Client: What is the target, and where is its site?

Consultant: It is FrzE, a gliding motility regulatory protein from Myxococcus xanthus, possibly just one domain. The site spans helices, strand residues and neighbouring loops.

Client: The target sequence is: DISNEVREQLDRVESDLHMLRDDAFRFVRRNDDGINTLHGNLAKMADHVAEARLVPLSTVFDAFPRAVREMSRTQGKEVDLVIENADIGVDRSMLGDVRDALVHLLRNSVDHGVESPDTRQQLGKPLNGRIRIRVRVDGDMLHIEVEDDGRGIDPERLRQAAISKRLINAVQAAALSEREAIELIFRPGFSTRDQVSELSGRGVGMDVVKRKVETLGGSVGVSSRIGRGSTITLRLPQSL

My starting nanobody is: QVQLVESGGGLVQPGGSLRLSCAASGFTFSSYEMNWVRQPPGKGLEWVSGISYTGSTTTYADSVEGRFTIIRDNDKKMVYLQMTSLKTEDTAVYYCAKDTYYYDSSGPDAFDVEGQGTQVTVSS

This is the structural model for those sequences.
């Protein structure tokens, strides 16, 4: 009977469509499984590459004693550099940024922090200034401290400079604690020498160093006492 | 005991040239960046140019870049400012100053201006 033949053909077509749909779903699932396996293997490879990328900080620090000696001689100063725990490793991708930040800190300490021998004698300090770089790891964070025994950071000069640069007014400046005033060195625009122009910053200011460290997922701290010296602390993830 | 003695100023016509000198004493000259700052009539101090302790790096305000050259001589404890293509807006008292930059400012108010300055007048 023609009616039964058409019904049977429709049943076959429906069955064939269900099988095709099921095959399509299995194909999609197998591709998804393969993609997930590939992603897992790529993640494992990325981890192995990251571990192989750790290098000792000594690869950066080994040049510093000569650099400080040359800066000191050029400035007519006597400065001793002490480096502790340079064998600690850091992600290779951060070495350049770490080196740039530390060279800047060392230059500031030798050139502007540590006093001349005559001044140190008048202050009753050892004639040789001292800079200490100390590294430690706390969890997954690397801490690099750069300490000098120089003149320290004067919070009143920072308040006045910030007023002069129109970053704050006199009332706001007077309300800052000494700690808050010292942190003005990180304030955007603080280190510019030209108030009329927004031209490129020619020197590296501490606001630039802080921004660079924060881009790497870290932070920068400062501690200082007038006449006793300053400590800058860089906190960085040991690996990215 | 810090002394900075500026000289070499004078009256010049626009487009003229002058060379300013600064004699330093009473501090370890080679340990400081040195700067020229100026005070135009009726205005506050304005930074002009700076030079690193060795002389290897020089910086200039935009208004003078390409026209002024800063030079230092550590053996003679001297800083110079060679000015060319002078303009009427360059009229000011010019001071040299040692840089006391140590995280605690880089503006004109942070410079140790010790001398009397030298007057530069640019006028027809």
């Amino acid at each position: 009977d023609i009616s039964n033949e058409v019904r049977e053909q429709l049943d076959r077509v429906e069955s064939d469509l269900h099988m095709l749909r099921d095959d399509a779903f299995r194909f999609v699932r197998r591709n998804d499984d393969g993609i997930n396996t590939l992603h897992g293997n790529l993640a494992k490879m990325a981890d192995h590459v990251a571990e192989a990328r750790l290098v000792p900080l000594s690869t950066v620090f080994d040049a510093f004693p000569r650099a400080v000696r040359e800066m000191s001689r050029t400035q007519g100063k006597e400065v001793d550099l002490v480096i502790e725990n340079a064998d600690i490793g850091v992600d290779r991708s951060m070495l350049g940024d770490v080196r740039d930040a530390l060279v800047h800190l060392l230059r500031n300490s030798v050139d502007h922090g540590v006093e001349s021998p005559d001044t140190r004698q008048q202050l009753g300090k050892p004639l040789n200034g001292r800079i200490r770089i100390r590294v430690r790891v706390d969890g997954d964070m690397l801490h690099i401290e750069v300490e000098d025994d120089g003149r320290g950071i004067d919070p009143e000069r920072l308040r006045q400079a910030a007023i002069s640069k129109r970053l704050i007014n006199a009332v706001q400046a007077a309300a800052l604690s000494e700690r808050e005033a010292i942190e003005l060195i990180f304030r955007p625009g603080f280190s510019t020498r030209d108030q009329v122009s927004e031209l490129s910053g020619r020197g590296v200011g501490m606001d630039v160093v802080k921004r660079k460290v924060e881009t790497l997922g870290g932070s920068v701290g400062v501690s200082s006492r007038i006449g006793r010296g300053s400590t800058i602390t860089l906190r960085l993830p040991q690996s990215l | 005991q810090v002394q900075l003695v500026e000289s070499g100023g004078g009256l010049v016509q626009p487009g003229g040239s002058l060379r300013l000198s600064c004699a330093a004493s009473g501090f370890t000259f080679s340990s400081y960046e040195m700067n020229w700052v100026r005070q135009p009539p009726g205005k506050g101090l304005e930074w002009v140019s700076g030079i690193s302790y060795t002389g290897s790096t020089t910086t200039y305000a935009d208004s003078v870049e390409g026209r002024f050259t800063i030079i230092r001589d550590n053996d003679k404890k001297m800083v110079y400012l060679q000015m060319t293509s002078l303009k009427t807006e360059d009229t000011a008292v010019y001071y040299c100053a040692k840089d006391t930059y140590y995280y605690d400012s880089s503006g004109p108010d942070a410079f140790d201006v010790e001398g009397q300055g030298t007057q530069v007048t640019v006028s027809s």

Consultant: Numbering runs sequentially along each chain, without an antibody scheme. Every structure and binding outcome here is a computer prediction, not a measurement.

Client: What about leucine in place of the binder's Thr100, threonine in place of Tyr102 and aspartate in place of Ser106?

Consultant: The start, our incumbent, has no reliable placement on the target, so its contacts are unknown. No gain is expected, and this mutant is equally unplaced.

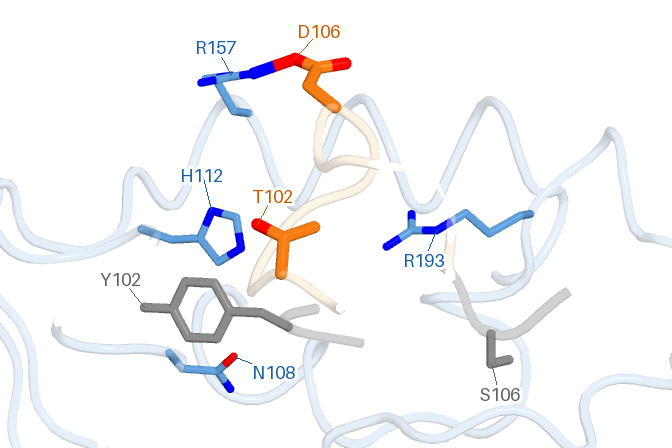
Threonine at 102 and aspartate at 106 appear near target Asn108, His112 and Arg157, with old side chains gray, new ones orange and target residues blue. Dashes in these pictures mark polar contacts in a single prediction; a bond that most other predictions lack is treated as absent in the text.

Client: Tyrosines in place of Asp104 and Ser105?

Consultant: The prediction stays just as poor, with no trustworthy contacts before or after.

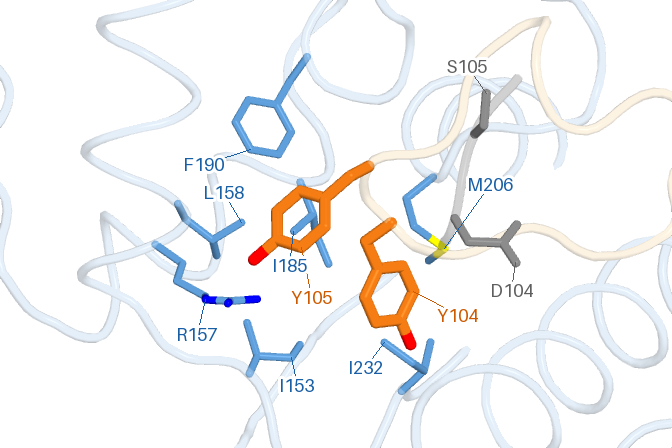
Tyrosines at 104 and 105, with target Ile153, Ile185 and Phe190.

Client: Histidine in place of Tyr32, serine in place of Tyr101 and aspartate in place of Ser106?

Consultant: These should make no difference, and the binder's position remains uncertain.

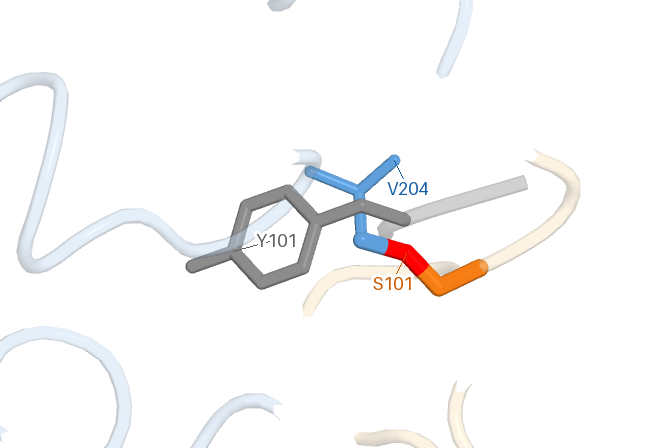
Serine in place of Tyr101, with target Val204.

Client: Tyrosine in place of Thr57?

Consultant: It is expected neither to help nor to hurt. The start remains the incumbent.

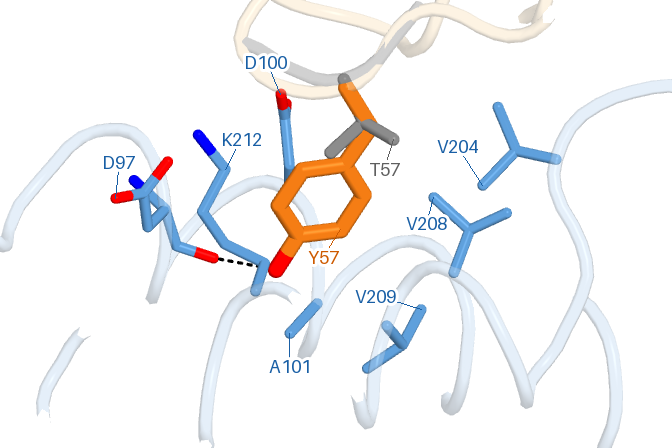
Tyrosine in place of Thr57, with target Asp97, Val204 and Lys212.

Client: Histidine in place of Tyr32, tyrosine in place of Thr57, valine in place of Thr59 and threonine in place of Tyr102?

Consultant: Together they are expected to help greatly, giving a new incumbent with a defined interface. Tyr57 hydrogen-bonds to the target's Asp97 backbone and rests against its Val204, Val209 and Lys212. Val59 meets target Gly203, Val204 and Val208. His32 grazes target Arg107, and Thr102 target Asn108 and His112. Covering the valine-rich patch plausibly anchors the binder, but Tyr57 alone brings nothing and Val59 is never tried alone, so the credit is shared.

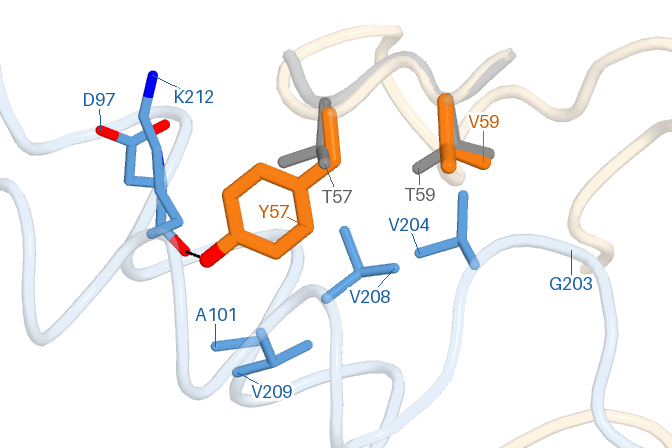
Tyrosine at 57 and valine at 59, with target Val204, Val208 and Val209.

Client: Aspartate in place of Ser106?

Consultant: Ser106 hydrogen-bonds to the target backbone at Arg187, Phe190 and Met206. Little change is expected, so the incumbent stays. Aspartate also finds backbone partners but sits near target Asp207, whose like charge may cancel any benefit.

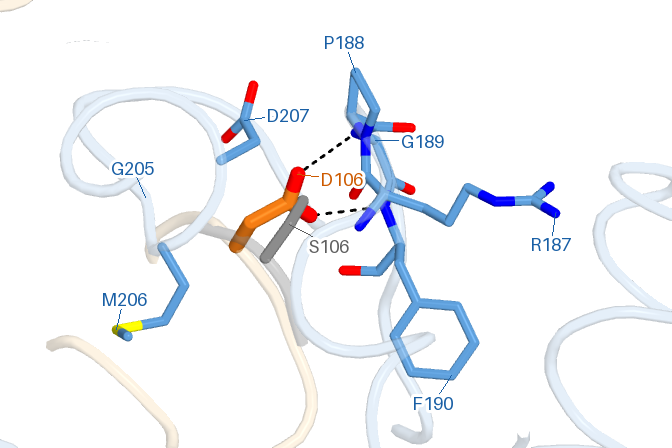
Aspartate in place of Ser106, with target Phe190, Met206 and Asp207.

Client: Phenylalanine in place of Asp104 and tyrosine in place of Ser105?

Consultant: Asp104 makes a salt bridge with target Arg157 and a hydrogen bond with Thr192, while Ser105 touches target Ser191. The pair is expected to hurt and is dropped. Losing those polar links may matter, but the mutant cannot be placed reliably enough to tell.

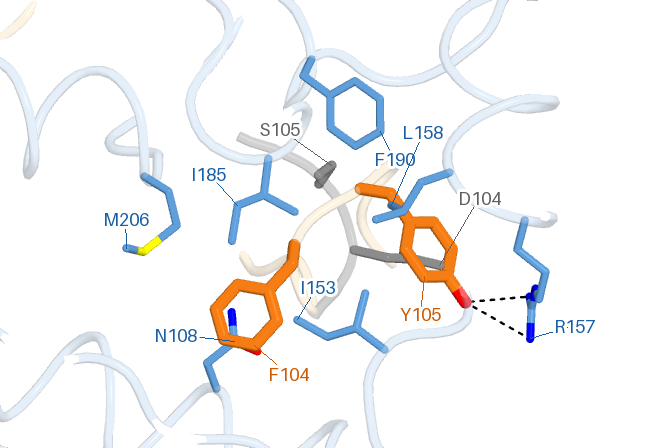
Phenylalanine at 104 and tyrosine at 105, with target Ile153, Arg157 and Phe190.

Client: Aspartate in place of Ser31 and phenylalanine in place of Ser106?

Consultant: Ser31's backbone hydrogen-bonds to target Arg107, and Ser106 holds the target backbone around Phe190. These mutations should hurt badly, so both serines stay. No dependable structure remains to show which is responsible.

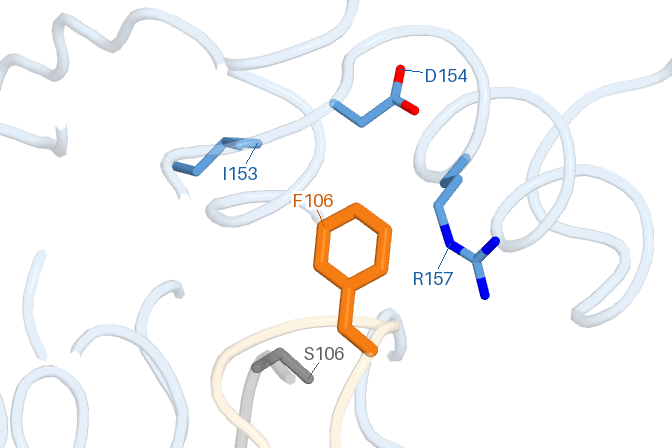
Phenylalanine in place of Ser106, with target Ile153, Asp154 and Arg157.

Client: Tryptophan in place of Ser31, histidine in place of Tyr103 and phenylalanine in place of Asp104?

Consultant: Ser31 and Asp104 have the contacts already described. Tyr103 fills a target pocket lined by Asn108, His112, Gly113, Gly152 and Ile153, hydrogen-bonding to Asp148 and Ser230. The trio is expected to help and becomes the incumbent. Trp31 keeps the backbone bond and covers target Phe64, Ala67, Met71 and Val103. Phe104 meets target Ile153 and Ile185, while His103 retains only target His112. New hydrophobic burial probably outweighs the lost polar bonds.

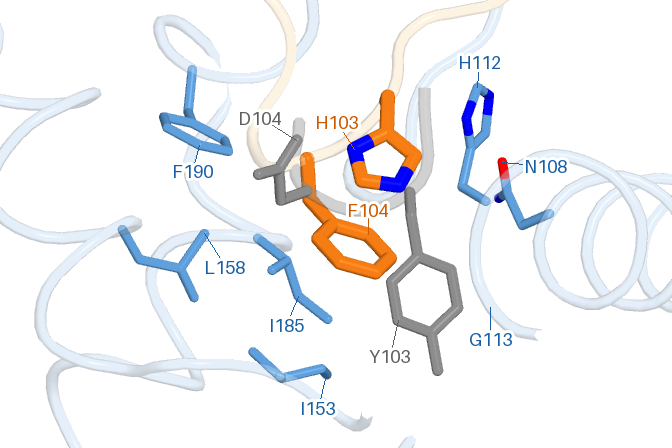
Histidine at 103 and phenylalanine at 104, with target His112, Ile153 and Ile185.

Client: Methionine in place of Glu33 and glutamine in place of Asp109?

Consultant: Glu33 lies against target Val204, and Asp109 against target Arg193. The prediction is essentially level, and the incumbent holds. Methionine keeps the same partner, and glutamine bonds to the target's Ser191 backbone. The binder shifts, with gains and losses that seem to balance.

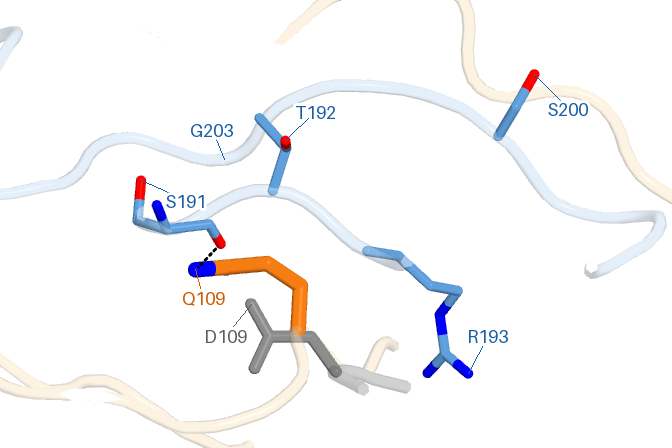
Glutamine in place of Asp109, with target Ser191, Thr192 and Arg193.

Client: Glutamate in place of Gly107 and threonine in place of Pro108?

Consultant: Gly107 has no lasting contact, and Pro108 only brushes target Ser200. Replacing them is expected to hurt, so they stay. The new residues hardly reach the target either, yet the binder moves. Glycine and proline may be shaping its long CDR3 loop.

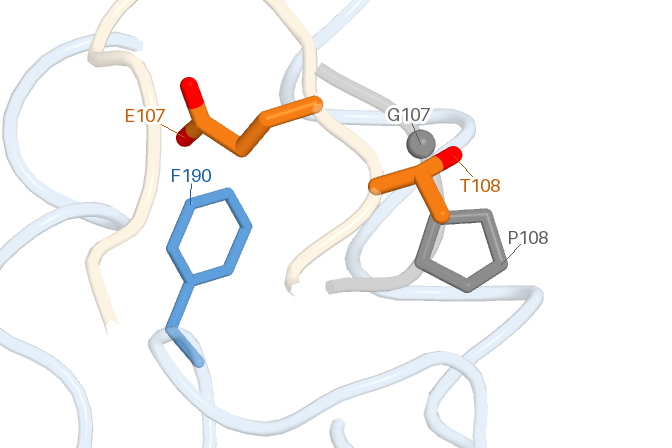
Glutamate at 107 and threonine at 108, with target Phe190.

Client: Tyrosine in place of Ser105 and histidine in place of Phe111?

Consultant: Ser105 skims target Phe190, and Phe111 leans on target Leu199. This pair is expected to help a great deal and is carried forward. The binder shifts, and Tyr105 enters the pocket vacated by Tyr103, hydrogen-bonding to target Asp148 and Ser230. His111 just reaches target Arg193. The earlier Tyr105 mutants still carry Tyr103, so competition for one pocket may explain the contrast.

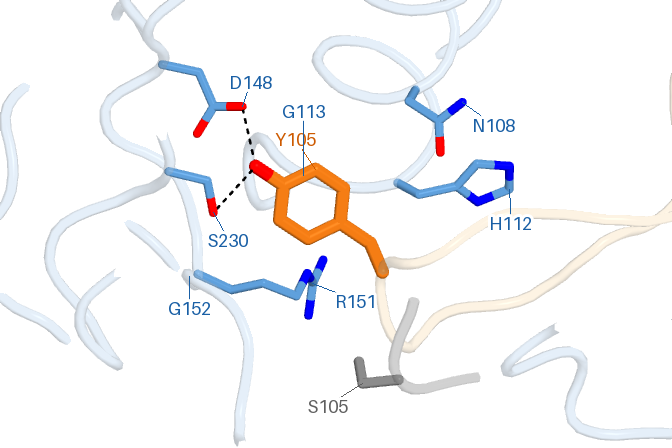
Tyrosine in place of Ser105, with target His112, Asp148 and Ser230.

Client: Phenylalanine in place of Gly55?

Consultant: Gly55's backbone hydrogen-bonds to target Asp100. The mutation is expected to hurt severely and is discarded. The bond survives, but the ring takes up target Val204, Val208, Val209 and Lys212, the patch that binder Tyr57 covers. That rivalry may drive the accompanying shift, which pulls binder Trp47 off target Arg202 and Gly203.

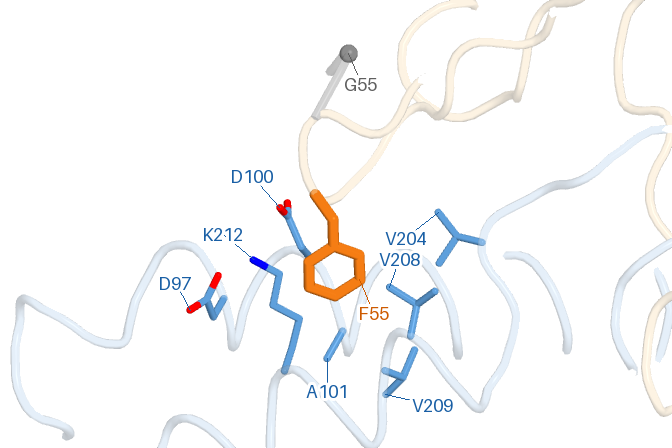
Phenylalanine in place of Gly55, with target Asp100, Val204 and Lys212.

Client: Serine in place of Tyr105?

Consultant: Tyr105 occupies the pocket by target Asp148 and Ser230. Reverting it probably hurts, though the prediction is uncertain, and the incumbent stands. Serine bonds to the target's Phe190 backbone instead, and the binder shifts. Since His111 is retained, this suggests the tyrosine itself contributes.

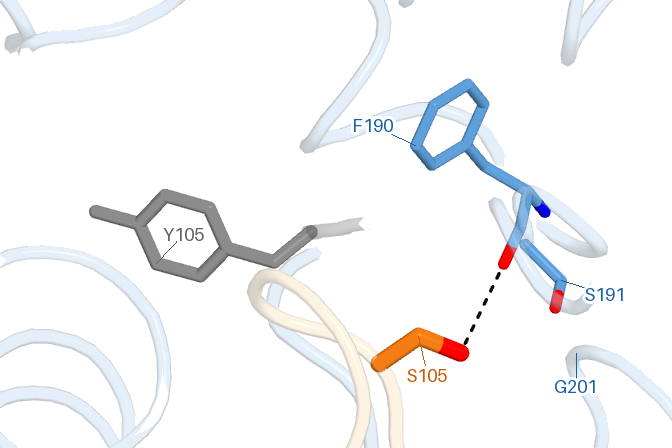
Serine in place of Tyr105, with target Phe190, Ser191 and Gly201.

Client: Which design comes out best?

Consultant: The one carrying Trp31, His32, Tyr57, Val59, Thr102, His103, Phe104, Tyr105 and His111. Its interface is confidently modelled, and it is predicted to bind far better than the start: QVQLVESGGGLVQPGGSLRLSCAASGFTFSWHEMNWVRQPPGKGLEWVSGISYTGSYTVYADSVEGRFTIIRDNDKKMVYLQMTSLKTEDTAVYYCAKDTYTHFYSGPDAHDVEGQGTQVTVSS

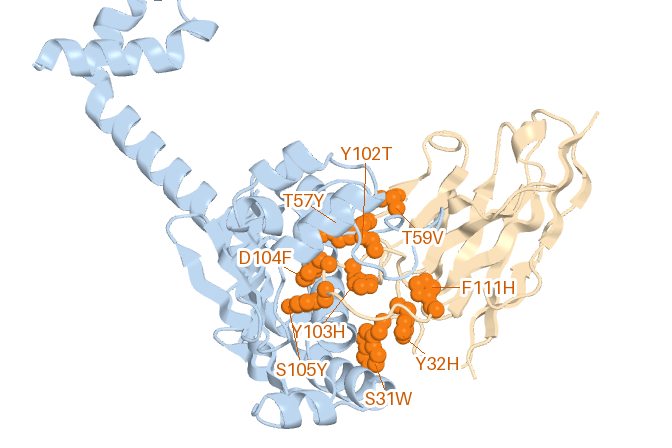
The whole final complex, with the target pale blue, the binder pale orange and side chains that differ from the start as orange spheres.

Client: So what does this target want from a binder?

Consultant: The predictions favor hydrophobic cover in three places: Tyr57 and Val59 around target Val208, Trp31 on target Ala67 and Met71, and Phe104 among target Ile153, Ile185 and Met206. They also favor one tyrosine, here at 105 beside a smaller residue at 103, whose hydroxyl can reach target Asp148 and Ser230. Small binder residues at 52 and 54 to 56 supply hydrogen bonds to target Asp100. The predictions argue against a bulky ring at 55, against replacing Gly107 and Pro108 together, against pairing Asp31 with Phe106, and probably against tyrosines at both 103 and 105.